# Mutating a nanobody against a bacterial SUI1-related protein

The target is a bacterial protein related to the translation initiation factor SUI1, and the binder is a 124-residue nanobody.

Target sequence: MSKIVYSTDPALQKRCPRCKELEVSCTCAKAARVVEPPTVAKLRLEKSGRGGKTVTVIFDLPNDPAWLAELAGKLKKGCGVGGSAGEGRVEIQGDQREKLRELLPKLGFKTVKG

Starting nanobody: QVQLVESVGGLVQPGDSLRLSCAASGPDFDFFAMAWFRQVPGKEREFVSHILMEGNTKYADSVEGRFTISRDSAKRTVYLQMNTLAPEDTAAYYCAATERIPLNPRRPGSYDSWGQGTLVTVSS

The target's site includes helical stretches spanning Trp67 to Gly78 and Lys99 to Leu107, along with a mostly looped segment from Glu23 to Val35. Numbering runs sequentially along each chain, with no antibody scheme. Every structure and binding outcome here is computed, and none is measured.

Each step mutates the running best, initially the starting nanobody, for which no binding arrangement is predicted with confidence.

## Step 1: D30T, I101F, R107K

D30T removes a charge from CDR1, while I101F adds an aromatic ring to CDR3 and R107K swaps cations there. None of the old residues has a reliable partner.

Under these mutations, the interface is predicted to become weaker. The variant's placement is also uncertain, so contacts cannot explain the decline.

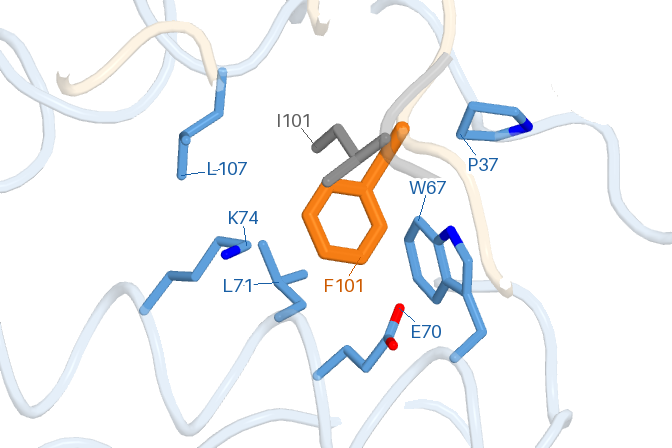
I101F in superposition near target Trp67, Leu71 and Leu107, with the old side chain gray, the new one orange and target residues blue. These views use one predicted model apiece and draw its polar contacts as dashes; only those that persist from model to model count as bonds in the text.

## Step 2: M53F, E54D, R100N

In CDR2, Met53 becomes aromatic and Glu54 shortens; in CDR3, Arg100 loses its charge. Their original contacts are unknown.

Bearing these substitutions, the nanobody is expected to bind less strongly. Again no dependable complex emerges to suggest why, and the starting design stays.

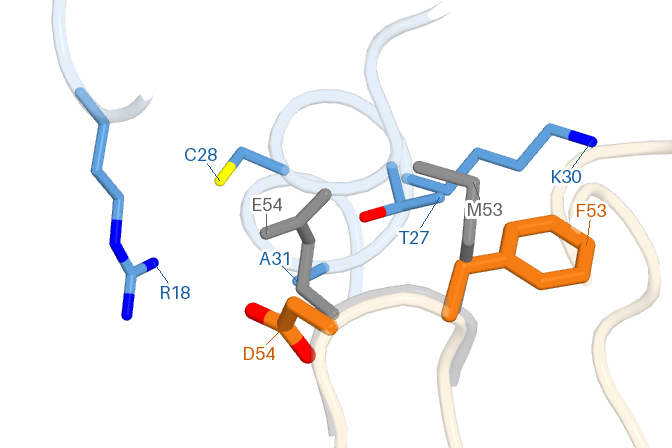
E54D and M53F in superposition near target Arg18, Thr27 and Lys30.

## Step 3: F31L, E99A, P102G

Phe31 in CDR1 becomes leucine, while CDR3 loses the acid of Glu99 and the rigid ring of Pro102. None has established contacts.

This is probably a far better binder, and it becomes the running best. A defined complex appears: binder Leu31 rests against target Lys74 and Lys77, and the backbones of binder Leu31 and Ala99 hydrogen-bond to target Lys74. The backbone of binder Gly102 bonds to target Glu70. Glycine offers an amide hydrogen that proline lacks, and smaller side chains may let the loops approach, though no mutation can be credited individually.

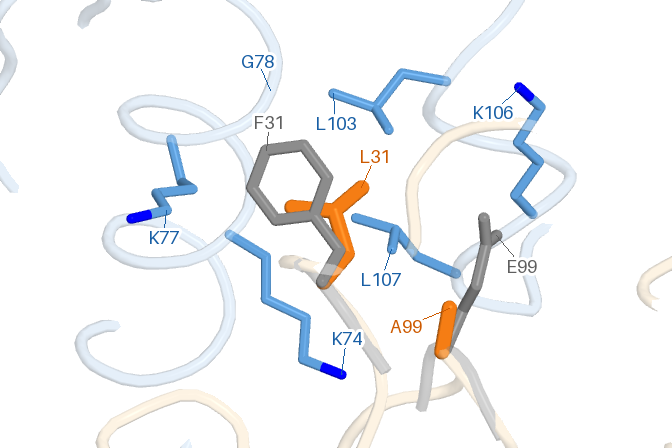
F31L and E99A in superposition near target Lys74, Lys77 and Leu103.

## Step 4: P27R, D28E, I101F

In CDR1, Pro27 grazes target Lys106 and Asp28 forms a salt bridge with it. Binder Ile101 nestles against target Trp67, Glu70, Leu71 and Lys74, its backbone bonding to that of target Leu107.

With all three replaced, the modelled interface becomes much weaker and the docking uncertain. Phenylalanine may crowd the space that isoleucine fills, or Arg27 may repel target Lys106.

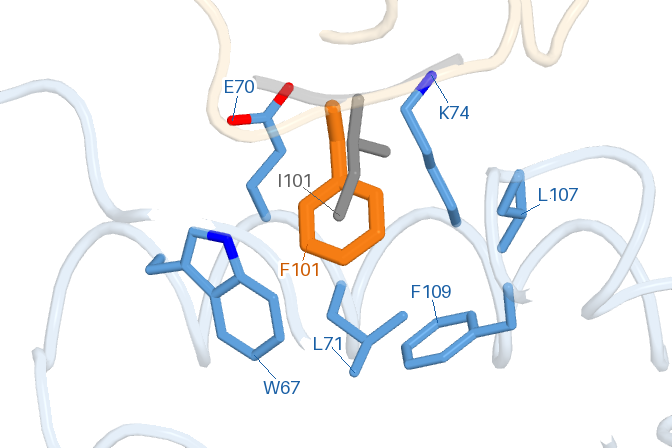
I101F beside target Trp67, Leu71 and Leu107.

## Step 5: R100H, I101L, L103P

All three lie in CDR3. Arg100 leans on target Leu107, Ile101 sits by target Trp67 and Leu71, and binder Leu103 brushes target Arg18.

The variant is predicted to bind much less strongly, with no trustworthy placement. Leucine branches differently from isoleucine, histidine lacks arginine's reach and proline restricts the backbone; any could upset the loop.

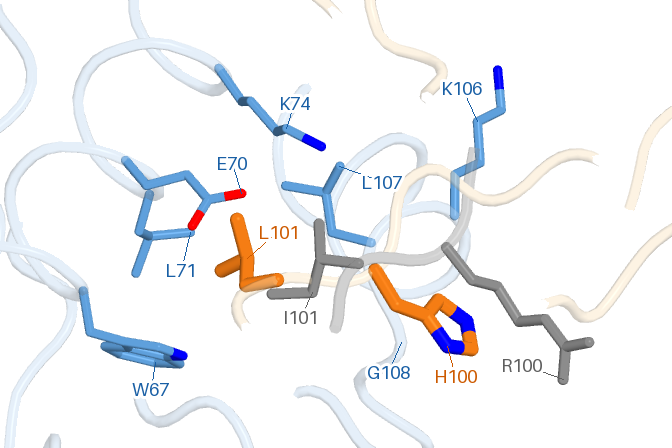
I101L and R100H near target Trp67, Leu71 and Leu107.

## Step 6: M53S, I101N, R107N

Small polar residues replace Met53, which lies against target Gly73 and Lys74; Ile101, beside target Trp67 and Leu71; and Arg107, which has no lasting partner.

This is probably a far worse binder, and its position is unresolved. Losing nonpolar packing from both CDR2 and CDR3 is a plausible cause.

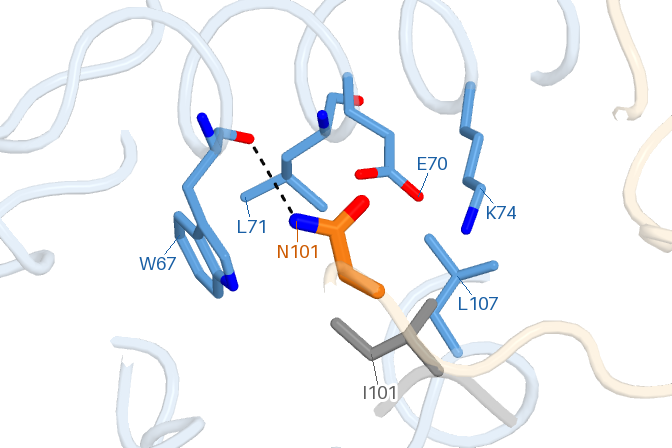
I101N beside target Trp67, Glu70 and Leu71.

## Step 7: D28Y

Asp28 in CDR1 lies against target Lys106 and pairs with its charge. Tyrosine substitutes a neutral ring with a hydroxyl.

Under D28Y, the interface is predicted to become stronger, giving a new running best. The nanobody shifts, and Tyr28 contacts target Glu102, Leu103 and Lys106 while hydrogen-bonding to that glutamate. Broader packing with a polar anchor apparently outweighs the lost salt bridge.

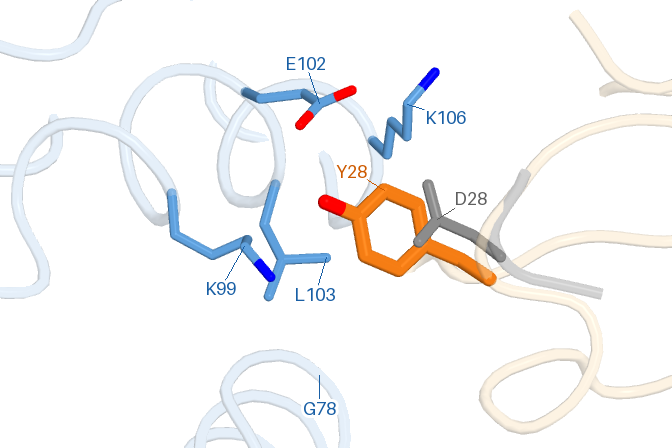
D28Y beside target Glu102, Leu103 and Lys106.

## Step 8: I101N, R106Y, P108H

Within CDR3, Ile101 fills its niche by target Trp67 and Leu71, Arg106 skims target Glu21, and Pro108 has no consistent contact.

Bearing these substitutions, the nanobody is expected to bind far less strongly. It repositions, with Asn101 hydrogen-bonding to the backbones of target Trp67 and Leu71, Tyr106 meeting target Thr27 and Lys30, and His108 unengaged. Target Lys74 gains a backbone bond from binder Arg100 but loses the one from Leu31, and position 101 loses its link to target Leu107. The new polar bonds probably compensate poorly for hydrophobic burial.

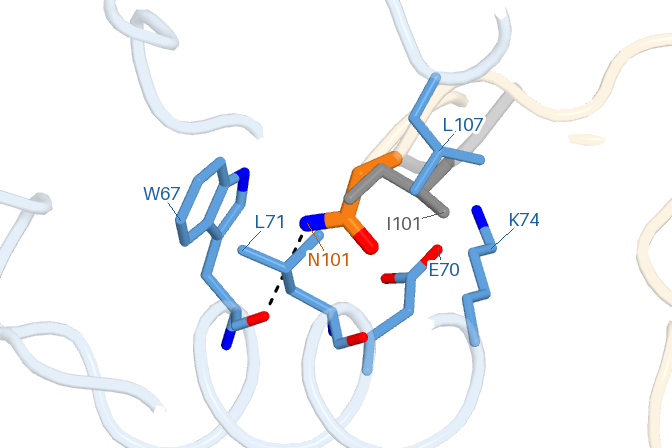
I101N among target Trp67, Leu71 and Lys74.

## Step 9: Y28D, E54D, A99E

Y28D reverts the residue touching target Glu102, Leu103 and Lys106, and A99E reverts one whose backbone bonds to target Lys74. E54D shortens a CDR2 residue without a regular partner.

This is probably a much worse binder, lacking a credible docked structure. Asp28 was compatible with docking earlier, so suspicion falls on Glu99, perhaps too bulky here, although E54D may contribute.

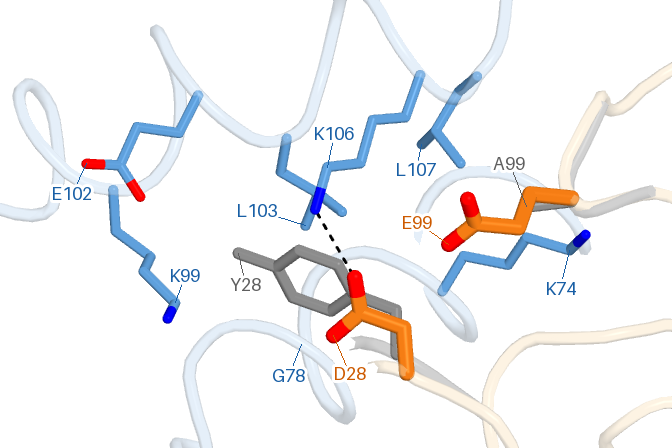
Y28D and A99E near target Lys74, Glu102 and Lys106.

## Step 10: R100L, G102K, R107K

In CDR3, Arg100 contacts target Leu107, Gly102 bonds through its backbone to target Glu70, and Arg107 now rests on target Cys19.

Under these mutations, the computed interface becomes far weaker. The nanobody moves: Leu100 still meets target Leu107, but Lys102 finds no stable partner and Lys107 only grazes target Cys19. The backbone bonds from binder Ala99 to target Lys74 and from binder Ile101 to target Leu107 disappear. The loop may need glycine's compactness or flexibility.

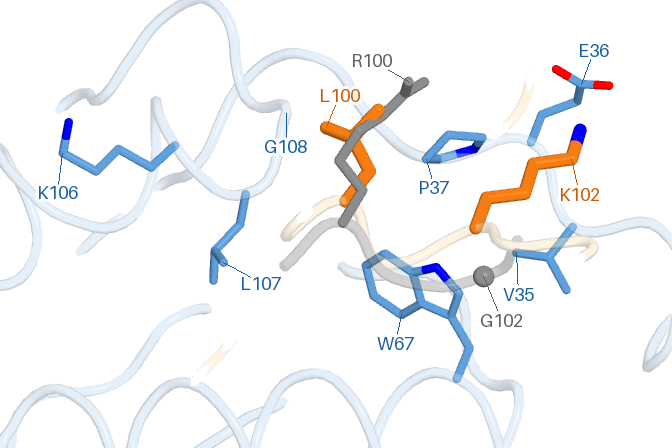
R100L and G102K near target Val35, Trp67 and Leu107.

## Step 11: R100Y

Arg100, lying against target Leu107, is exchanged for an aromatic residue.

Bearing R100Y, the nanobody is predicted to bind much less strongly, and its placement becomes unreliable. This mutation alone is enough, suggesting that the position needs a flexible chain, a positive charge or both.

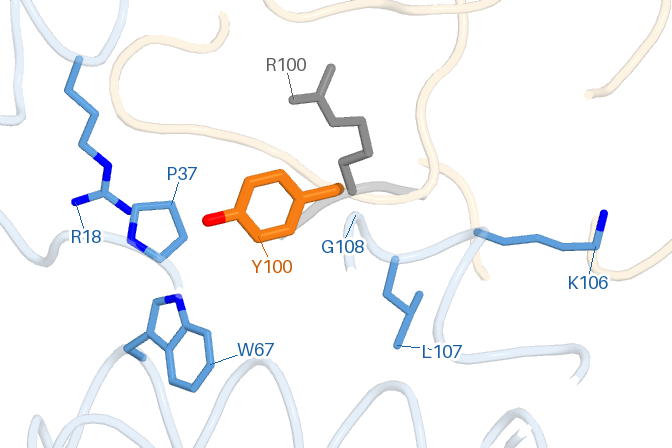
R100Y in superposition near target Lys106, Leu107 and Gly108.

## Step 12: M53F, R100K, R107L

Met53 in CDR2 now touches target Lys74 and Lys77. In CDR3, Arg100 contacts target Leu107 and Arg107 contacts target Cys19.

This is probably a better binder, and it becomes the running best. After a shift, Phe53 covers target Gly73 and Lys74, where glycine plausibly leaves room for a ring. Lys100 retains a flexible cation, contacting target Leu107 and Gly108 and bonding through its backbone to target Lys74. Binder Leu107 meets target Ala32, binder Leu103 reaches target Ala32 and Arg33, and Gly102 gains a backbone bond with target Val34. The benefit may lie in this reseating, which cannot be assigned to one mutation.

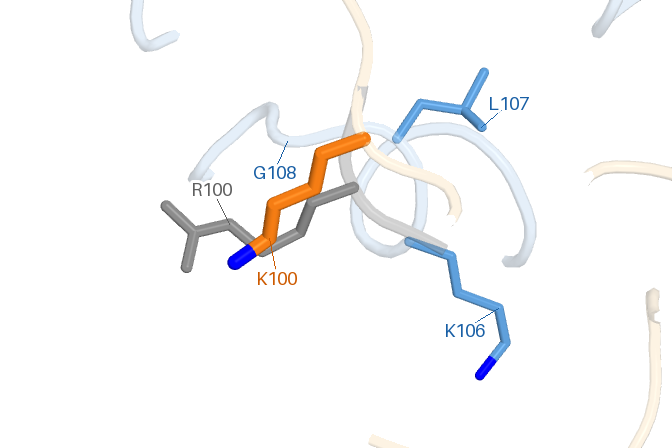
R100K beside target Lys106, Leu107 and Gly108.

## Step 13: I101V

Valine trims a carbon from Ile101, which contacts target Trp67, Glu70, Leu71 and Lys74.

Under I101V, the predicted interface becomes neither stronger nor weaker, so Ile101 stays. Val101 gives up target Lys74 but keeps the other partners and the backbone bond to target Leu107. Elsewhere, framework Glu44 gains target Leu22 while binder Leu103 leaves target Ala32. Valine's similar branching probably preserves the essential fit.

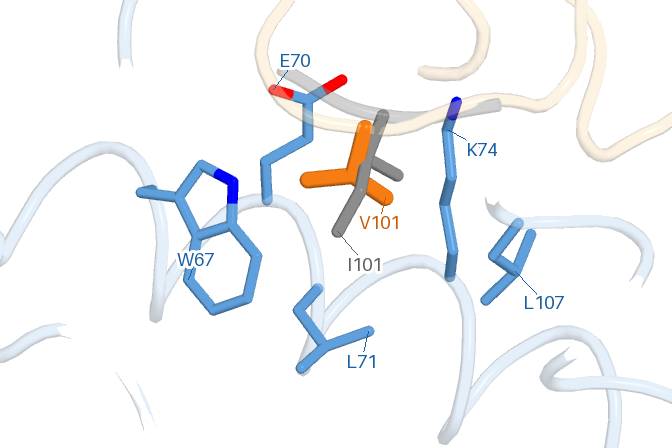
I101V beside target Trp67, Leu71 and Lys74.

## Step 14: F53L, N104D, R106K

Phe53 in CDR2 covers target Gly73 and Lys74. In CDR3, Asn104 shares a backbone bond with target Ala32, and Arg106 has no persistent partner.

So mutated, the nanobody is expected to bind far less strongly. It shifts, Leu53 contacts target Lys74 and Lys77, and binder Leu103 leaves target Ala32. Asp104 keeps the backbone bond and Lys106 remains free. Losing the ring may matter, but these modest changes do not fully explain the drop.

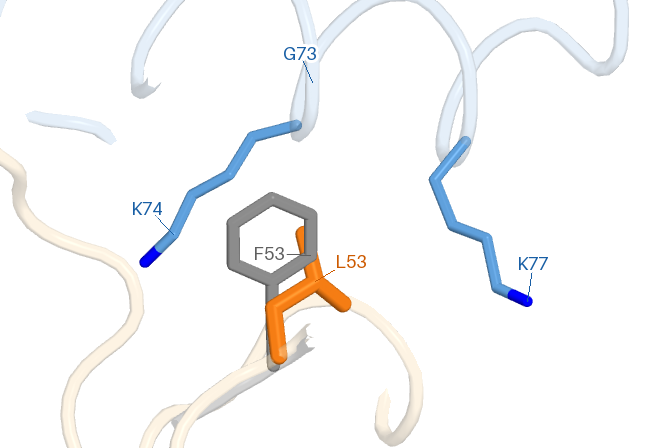
F53L in superposition beside target Gly73, Lys74 and Lys77.

## Step 15: L31F, G109F, S110D

Leu31 in CDR1 contacts target Lys74, Lys77, Gly78 and Leu103. In CDR3, Gly109 shares a backbone bond with target Cys26, and Ser110 brushes target Ala32.

This is probably a far worse binder. In a shifted complex, Phe31 keeps leucine's contacts and adds target Leu107, while binder Asp110 and Asp30 form salt bridges with target Arg18 and Lys77, respectively. However, Phe109 disengages, and binder residues 102 to 104 lose their hold on target Ala32 and Val34. The lost backbone pairing likely outweighs the gains.

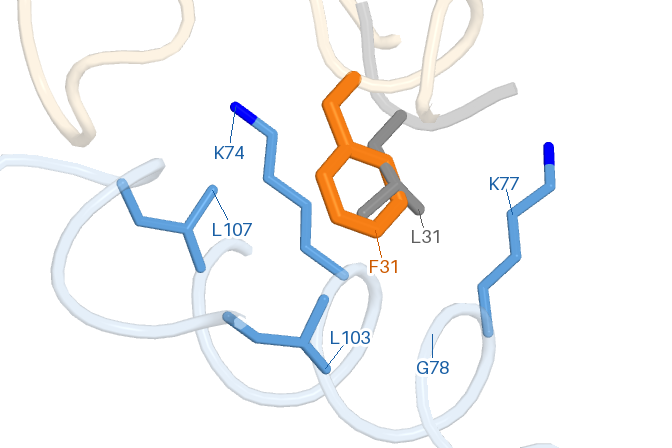
L31F among target Lys74, Lys77 and Leu103.

## Step 16: Y28W, D30R, G102S

In CDR1, Tyr28 hydrogen-bonds to target Glu102 and Asp30 lies against target Lys77. In CDR3, the Gly102 backbone bonds to target Glu70 and Val34.

Under these mutations, the modelled interface becomes much weaker, with no convincing placement. Tryptophan lacks tyrosine's hydroxyl, arginine may repel target Lys77, and serine may hinder the glycine bend; their effects cannot be separated.

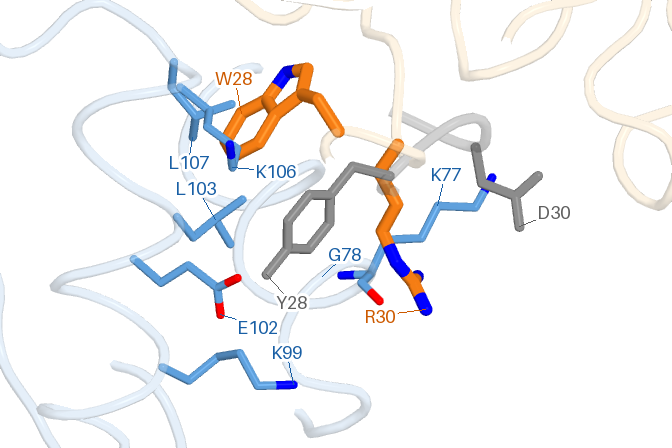
Y28W and D30R in superposition near target Lys77, Glu102 and Lys106.

## Step 17: L31N, K100I, N104F

The backbones of Leu31 in CDR1 and Lys100 in CDR3 bond to target Lys74, and these residues touch target Leu103 and Leu107, respectively. Binder Asn104 pairs with the backbone of target Ala32.

Bearing these substitutions, the nanobody is predicted to bind far less strongly, and cannot be placed confidently. Losing the nonpolar side chain at 31 or the flexible cation at 100 could be responsible, as could added bulk at 104.

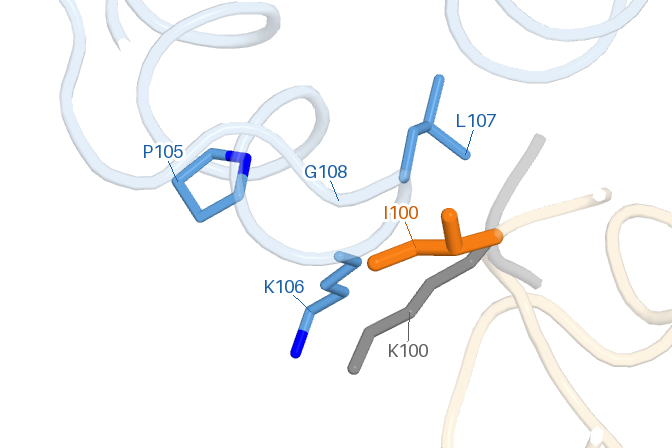
K100I in superposition near target Lys106, Leu107 and Gly108.

## What this target wants from a binder

The best design comes from step 12 and carries D28Y, F31L, M53F, E99A, R100K, P102G and R107L. It has a confidently modelled interface and is predicted to bind far better than the start.

Final nanobody: QVQLVESVGGLVQPGDSLRLSCAASGPYFDLFAMAWFRQVPGKEREFVSHILFEGNTKYADSVEGRFTISRDSAKRTVYLQMNTLAPEDTAAYYCAATAKIGLNPRLPGSYDSWGQGTLVTVSS

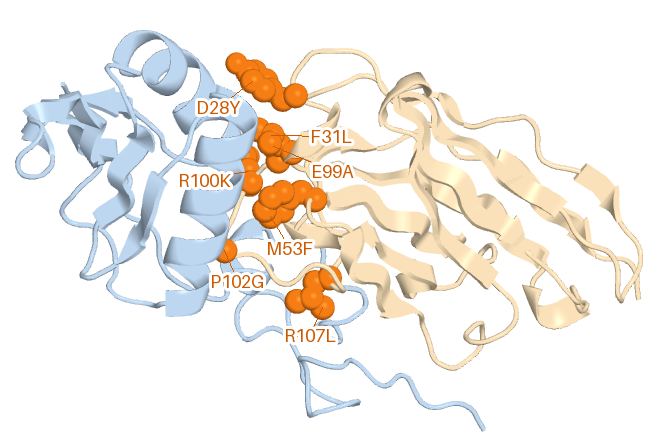
The final complex, with the target pale blue, the binder pale orange and side chains that differ from the start as orange spheres.

The predictions favor a snug fit against the target's helices: isoleucine or valine at binder position 101 by target Trp67 and Leu71, leucine at 31 and phenylalanine at 53 around target Lys74, and tyrosine at 28 reaching target Glu102. They also favor alanine at 99, lysine or arginine at 100 and glycine at 102, in a loop whose backbone bonds to target Lys74, Glu70 and Leu107. Further along CDR3, leucines at 103 and 107 meet target Ala32, while backbones at 102, 104 and 109 pair with target Val34, Ala32 and Cys26.

They disfavor tyrosine at 100 and, less certainly because the mutations came in groups, polar or bulky residues at 101, glutamate at 99 and replacing the glycines at 102 and 109. In these models, extra salt bridges do not make up for lost packing and backbone hydrogen bonds.